How does a protein get a grip on a surface where greasy side chains lie among long, charged ones? That was the problem posed by this site on CathTA2_2334, a UPF0102 protein from Caldalkalibacillus. A helix and neighbouring strands presented aromatic and aliphatic groups mixed with lysines and arginines, and a binder had to cover the former while accommodating the latter.

Our target had this sequence: MSEWRKWLGSYGEKLVEKRYCAAGFELVERNFRCRTGEIDLIFKKGECLYFVEVRTKSSAAYGTAEESITLRKKATIQKVSQLFLLQRNMTEMHVQYDVVTVYIDTKQKQAWVRRYPHAF

The starting binder was this nanobody: EVQVVESGGGLVQPGGSLRLSCAASGFSLISDGRGIGWYRQAPGNQHERVAIIRHSGSTNYPDSVKGRFTISRDNAKNTGYLQMNSLKSEDTAVYYCATIYEFEGFNFPDYWGQGTQVTVSS

This is the structural model for those sequences.
Amino acid sequence: MSEWRKWLGSYGEKLVEKRYCAAGFELVERNFRCRTGEIDLIFKKGECLYFVEVRTKSSAAYGTAEESITLRKKATIQKVSQLFLLQRNMTEMHVQYDVVTVYIDTKQKQAWVRRYPHAF
Amino acid sequence: EVQVVESGGGLVQPGGSLRLSCAASGFSLISDGRGIGWYRQAPGNQHERVAIIRHSGSTNYPDSVKGRFTISRDNAKNTGYLQMNSLKSEDTAVYYCATIYEFEGFNFPDYWGQGTQVTVSS
């Protein structure tokens, strides 16, 4: 179970990275971590940095439930992103927080992606 | 810019045939390692994949269309095809073509066409 969950999360992050790069985004960092939390993916396009939270679910959940993030999780991402901006001297950049959900159908060997730009 | 455009839809009687085309531009199916998938959606339903041809040339069909639908491609024309035979009223749907990127054993439909209507009725 935990190895499957690790694989699923890693697969989702890799797929989202491929999708963003194909859309012209530049990958800045993967899995930026500090004591208070982690940001899954960070991209740049133009004058904007995109802090992306990746969630991976089974395809049975596709289209059934609204994708949500707790207020605590949002605050953590915002705090970690501010540290990133300071450490990289990028505090002048516009910022955007995206959530991307990846749905996996293991029976059909198919994946779907749903992007929520400006999620918070 | 990558584009895919479907054509060949229309009205057909039960038992009839149609051939759908999926013309890709802005990339090469061969050199970019892409497959083609055909999906359909009737009102109120989710997309159903009805055929896939992978970059390798391997194909797959759900039981609902197996034996009646055949996917193929012409790499020189950068075009995929869906031959639909023995059509039934339940095949009525908007048919979408998508390019397929295989990533670590899973198929990801990444560029979609606008859809072409197929209507099977007497």
């Amino acid at each position: 179970m935990s190895e499957w969950r690790k694989w699923l999360g890693s697969y989702g992050e890799k797929l989202v990275e491929k999708r963003y790069c194909a859309a012209g985004f530049e990958l800045v960092e993967r899995n930026f971590r500090c004591r208070t939390g982690e940001i899954d993916l960070i991209f740049k396009k133009g004058e904007c940095l995109y802090f992306v939270e990746v969630r991976t679910k089974s395809s049975a959940a596709y289209g059934t439930a609204e994708e949500s993030i707790t207020l605590r999780k949002k605050a953590t991402i915002q705090k970690v992103s501010q540290l990133f901006l300071l450490q990289r001297n990028m505090t002048e950049m516009h910022v955007q927080y995206d959530v991307v959900t990846v749905y996996i159908d293991t029976k059909q060997k198919q994946a779907w992606v749903r992007r929520y730009p400006h999620a918070f | 810019e990558v584009q895919v455009v479907e054509s060949g839809g229309g009205l057909v009687q039960p038992g009839g045939s149609l051939r759908l085309s999926c013309a890709a531009s802005g990339f090469s199916l061969i050199s970019d390692g892409r497959g083609i998938g055909w999906y359909r959606q009737a009102p109120g339903n989710q997309h159903e994949r009805v055929a896939i041809i992978r970059h390798s040339g391997s194909t797959n069909y759900p039981d609902s269309v197996k034996g009646r639908f055949t996917i193929s491609r012409d790499n020189a024309k950068n075009t995929g095809y869906l031959q639909m035979n023995s059509l039934k009223s339940e095949d009525t749907a908007v048919y979408y073509c998508a390019t397929i990127y295989e990533f670590e054993g899973f198929n990801f439909p990444d560029y979609w066409g606008q859809g072409t209507q197929v209507t099977v009725s007497s």

The structures and binding effects we will discuss were computed, so take them as plausible guesses rather than measurements. Numbering runs sequentially along each chain, with no antibody scheme. The nanobody began by making most of its contacts through its CDR3 loop, and each mutation was compared with the best design so far, the baseline.

## Round 1: Phe103Gln

Phe103Gln, in CDR3, was predicted to be damaging. The phenylalanine had rested against Tyr11, Lys14, Leu15 and Lys18 of the target helix, with its backbone hydrogen-bonded to Tyr11. With glutamine, the binder could not be placed reliably, perhaps because a flexible amide was a poor substitute for a nonpolar ring.

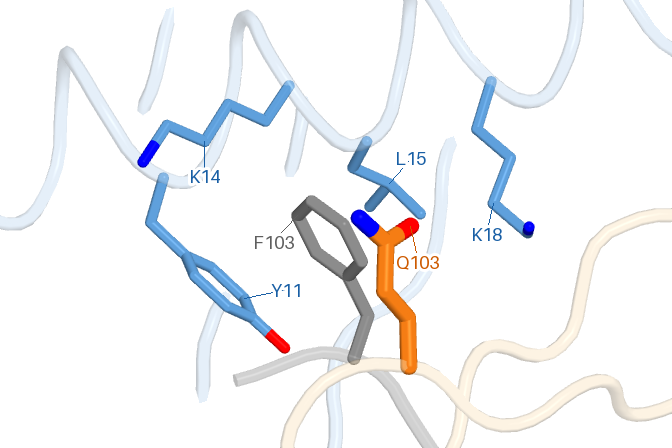
Phe103Gln, with the old side chain in gray, the new one in orange, and target Tyr11, Lys14, Leu15 and Lys18 in blue. Only one of the repeated predictions is pictured each time, with dashes for its possible hydrogen bonds; the text follows the consensus of the predictions, so the two can differ.

## Round 2: Arg54Thr

Over in CDR2, Arg54Thr was expected to leave affinity about the same. Neither residue touched the target consistently, and some shifts in framework contacts made no evident difference. The baseline kept its arginine.

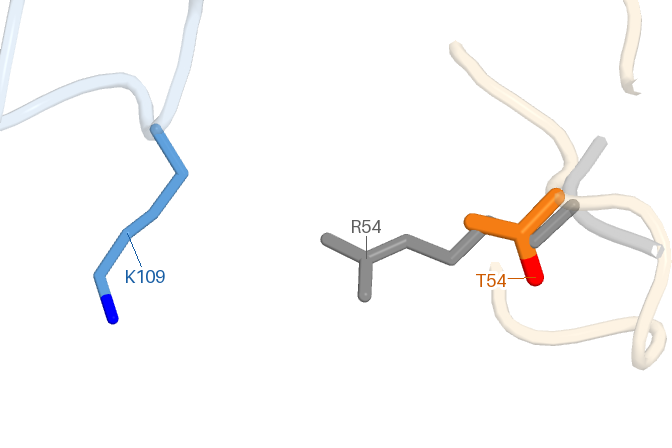
Arg54Thr, shown with target Lys109.

## Round 3: Phe103Trp

Phe103Trp was expected to reduce affinity. Where phenylalanine had fitted along the target helix, tryptophan gave no dependable binding arrangement. Aromatic character alone was apparently insufficient, and we might infer that ring size and shape mattered too.

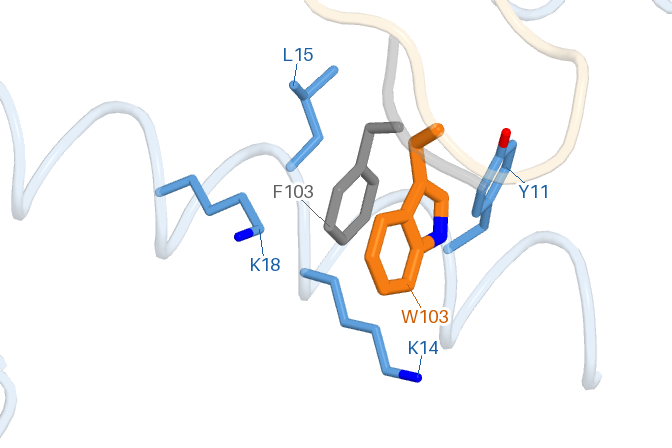
Phe103Trp beside target Tyr11, Lys14, Leu15 and Lys18.

## Round 4: Phe108Met

Further along CDR3, Phe108Met was predicted to be damaging. The ring had spanned the target's helix, at Leu15 and Arg19, and its strand, at Ala111 and Val113. Methionine left the complex uncertain. It is also hydrophobic, but its flexibility may have given the loop less support.

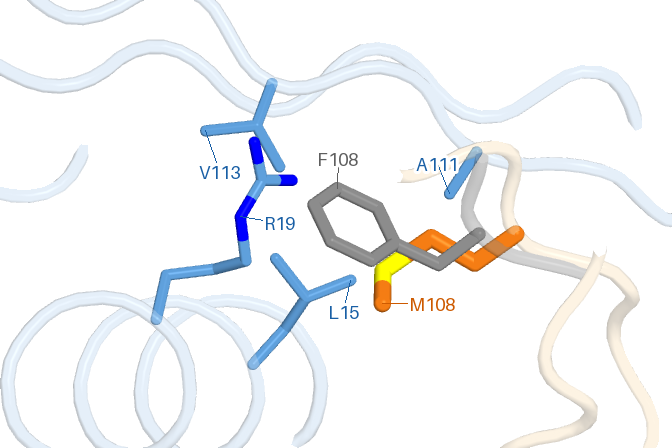
Phe108Met among target Leu15, Arg19, Ala111 and Val113.

## Round 5: Phe108Val

Phe108Val was expected to enhance affinity greatly, and it entered the baseline. Valine kept only target Leu15 and Ala111 from the ring's partners, while binder Tyr39 and Trp112 lost their packing against target Trp112. So the contacts did not explain the gain. Possibly a compact, beta-branched residue fitted more easily than phenylalanine and held the backbone extended better than methionine.

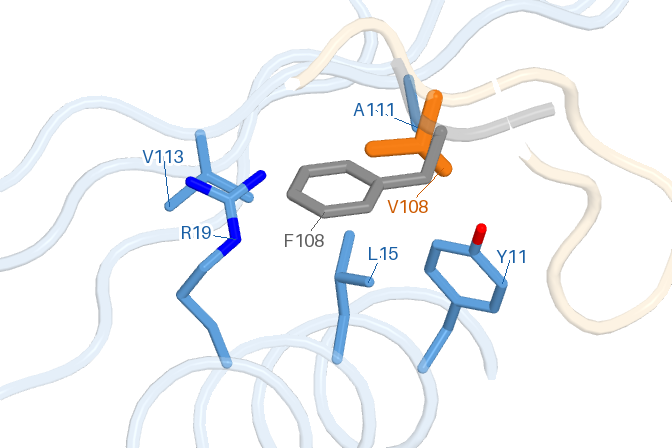
Phe108Val with target Tyr11, Leu15, Arg19, Ala111 and Val113.

## Round 6: Asn107Val

Next door, Asn107Val was predicted to be advantageous and was carried forward. The backbone-to-backbone hydrogen bonds with target Lys109 and Ala111 survived. Asparagine's additional bond to the Lys109 backbone disappeared, as did the contact between binder Val108 and target Ala111. Why would that help? This stretch paired with the target like a beta strand, and valine's preference for that shape may have outweighed the losses.

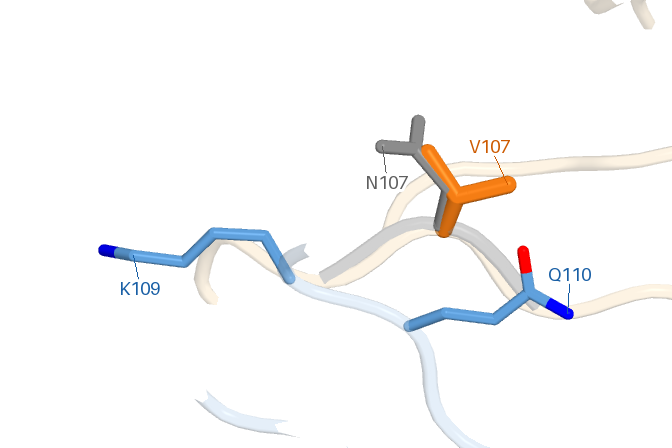
Asn107Val alongside target Lys109 and Gln110.

## Round 7: Val108Gly

Val108Gly was predicted to be severely damaging. Valine had leaned on target Leu15, whereas the glycine variant had no trustworthy placement. Removing the side chain probably cost both hydrophobic contact and backbone stiffness, and valine stayed.

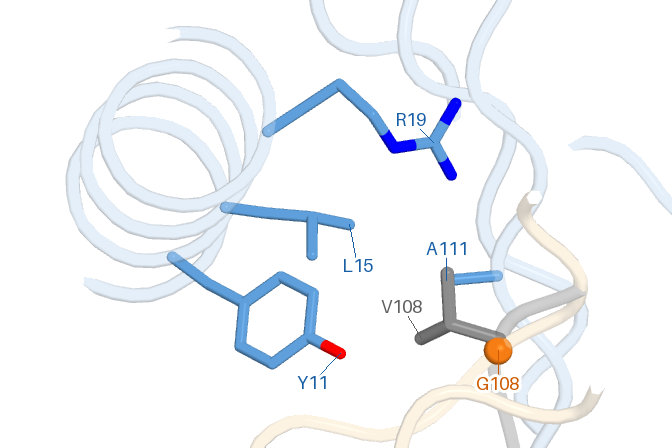
Val108Gly laid onto the baseline pose, with target Tyr11, Leu15, Arg19 and Ala111.

## Round 8: Tyr101Arg

Tyr101Arg, early in CDR3, was expected to reduce affinity. In the baseline, tyrosine lay against target Leu15 and Lys18. Arginine found no lasting partner, although binder Val108 regained target Ala111. A positive charge was plausibly unwelcome near the target's Lys18 and Arg19.

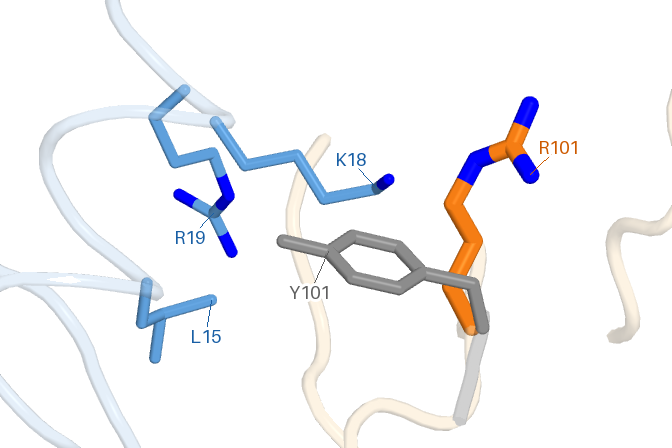
Tyr101Arg with target Leu15, Lys18 and Arg19.

## Round 9: Phe106Tyr

Phe106Tyr was predicted to be tolerated, with no gain to change the baseline. At this CDR3 position, either ring nestled among target Trp7, Tyr11, Ile104, Thr106, Lys109 and Gln110. There seemed to be room for the hydroxyl, but it added no hydrogen bond.

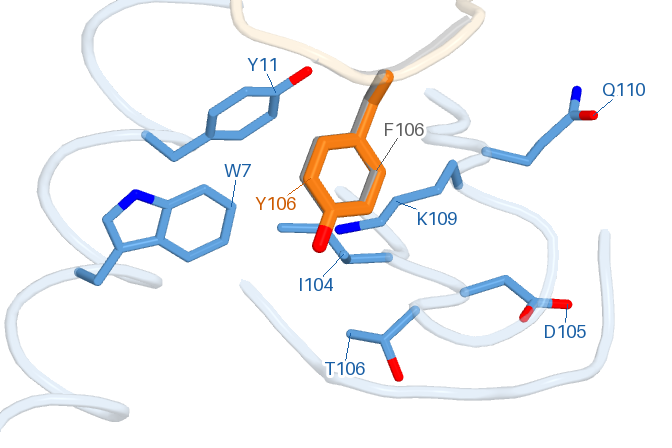
Phe106Tyr among target Trp7, Tyr11, Ile104, Thr106, Lys109 and Gln110.

## Round 10: Phe106Asn

With Phe106Asn, affinity was expected to fall. Asparagine hydrogen-bonded to target Tyr11 and still touched Tyr11, Lys109 and Gln110, but it no longer reached Trp7, Ile104 or Thr106. The new polar bond apparently could not repay the lost packing.

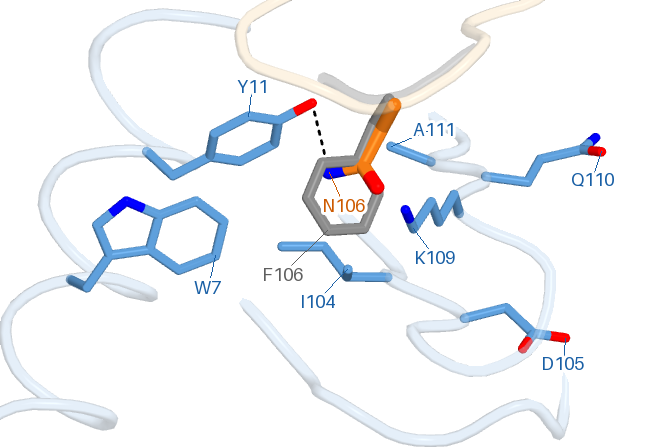
Phe106Asn with target Trp7, Tyr11, Ile104, Lys109 and Gln110.

## Round 11: Glu104Gly

The CDR3 mutation Glu104Gly was predicted to be neutral. Glutamate had formed a salt bridge with target Lys14 and rested on Tyr11, which glycine merely grazed. Salt bridges exposed to water often contribute little, and that may have applied here. The baseline retained glutamate.

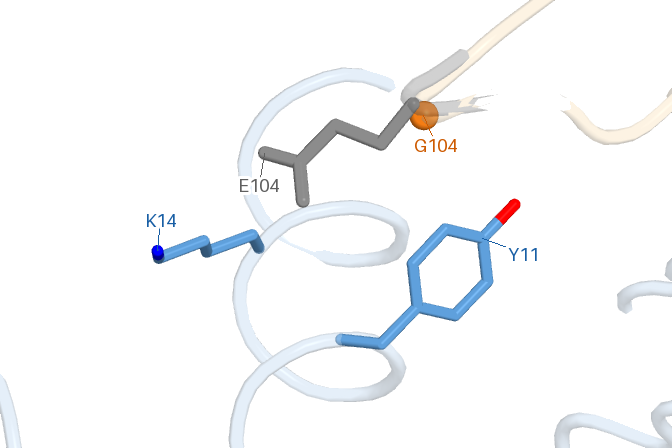
Glu104Gly beside target Tyr11 and Lys14.

## Round 12: Phe106Gln

Phe106Gln was expected to reduce affinity sharply. The ring had filled the space between the target's helix and strands, and with glutamine no convincing complex emerged. Both amides had now fared worse than either ring, suggesting a preference for an aromatic group, though why glutamine suffered more was unclear.

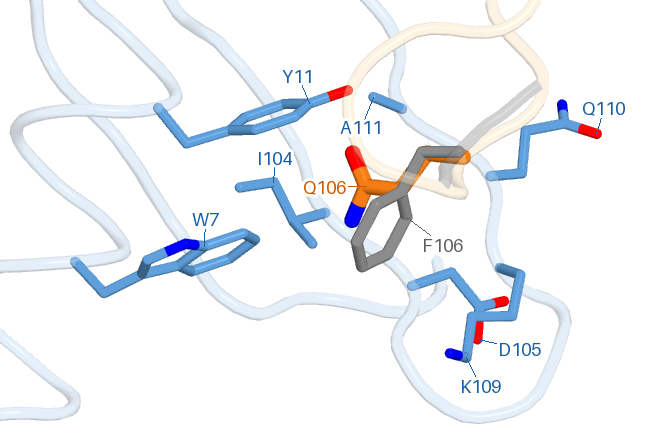
Phe106Gln laid onto the baseline pose, with target Trp7, Tyr11, Ile104, Lys109 and Gln110.

## Round 13: Tyr101Val

Tyr101Val was predicted to be tolerated, leaving the baseline unchanged. Like arginine, valine gave up the contacts with target Leu15 and Lys18 while binder Val108 regained target Ala111. Notice what the comparison suggests: the tyrosine's packing was dispensable, and arginine's penalty more likely came from its charge.

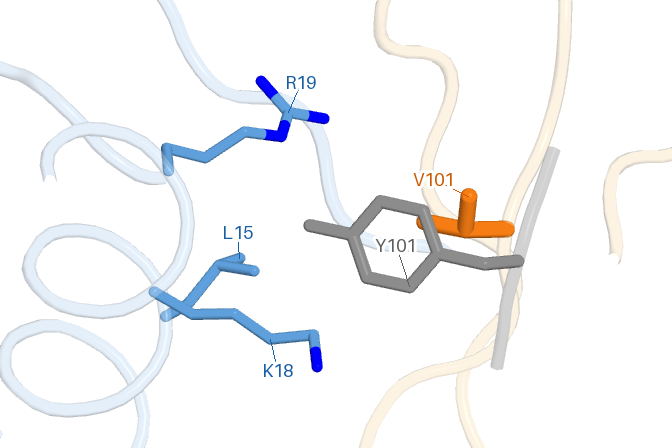
Tyr101Val with target Leu15, Lys18 and Arg19.

## Round 14: Asp110Tyr

Asp110Tyr, late in CDR3, was expected to make little difference to affinity. Aspartate had only brushed target Arg19, while tyrosine settled against it. The added packing may have been offset by losing a negative charge near that arginine, and aspartate remained.

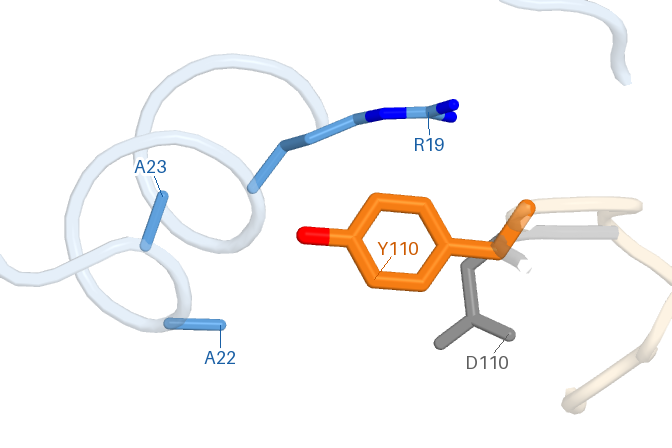
Asp110Tyr near target Arg19, Ala22 and Ala23.

## Round 15: Pro109Leu

Pro109Leu, in CDR3, was predicted to be advantageous and joined the baseline. Proline had touched target Trp112 and made a backbone hydrogen bond to Arg19. Leucine lay against target Gln110 and Trp112 and paired its backbone with those of Ala111 and Val113. Proline lacks a backbone NH, so supplying one probably helped extend the strand pairing.

The surroundings shifted too. Target Arg19 now engaged the backbone of binder Asp110 and touched binder Tyr111. In the framework, the His47 backbone gained a hydrogen bond to target Gln108, while Arg49 lost its bonds to target Gln108 and Gln110, and Tyr39 its bond to Gln110.

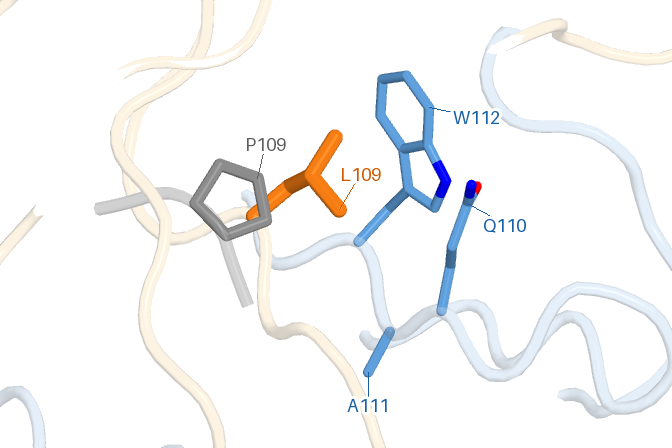
Pro109Leu against target Gln110, Ala111 and Trp112.

## What this target wants

The best design combined Phe108Val, Asn107Val and Pro109Leu, and was expected to bind far better than the starting nanobody.

Its sequence was: EVQVVESGGGLVQPGGSLRLSCAASGFSLISDGRGIGWYRQAPGNQHERVAIIRHSGSTNYPDSVKGRFTISRDNAKNTGYLQMNSLKSEDTAVYYCATIYEFEGFVVLDYWGQGTQVTVSS

Its interface was modelled with confidence and reached beyond CDR3. Framework Tyr39, His47 and Trp112 all met the target's Trp112, and the binder's Trp112 also contacted target Tyr62, Val113 and Arg114.

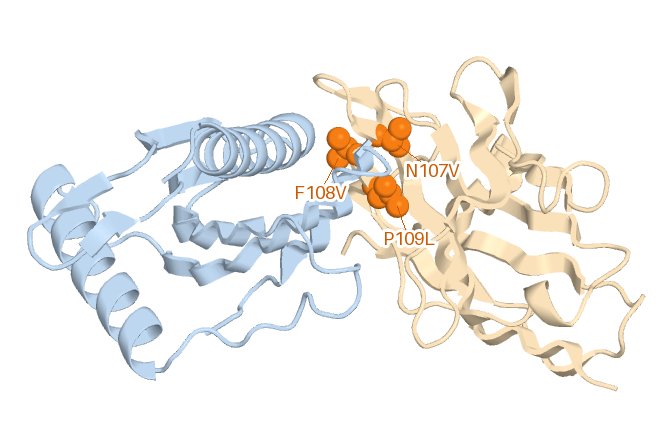
The whole final complex, with the target in pale blue, the binder in pale orange, and side chains that differ from the start as orange spheres.

So what should we take away? The predictions favored a CDR3 that paired with the target's strand through binder positions 107 to 109: a strand-forming valine at 107, a compact, branched hydrophobe at 108 against target Leu15, and a leucine with its available backbone NH at 109. They also favored two aromatic anchors on the binder, phenylalanine at 103 along the target helix and phenylalanine or tyrosine at 106 beside target Trp7 and Tyr11.

Binder positions 54, 101, 104 and 110 each accepted a substitution without clear benefit. The predictions argued against amides at either anchor, tryptophan at 103, methionine or glycine at 108, and arginine at 101, where the target helix was already rich in positive charge.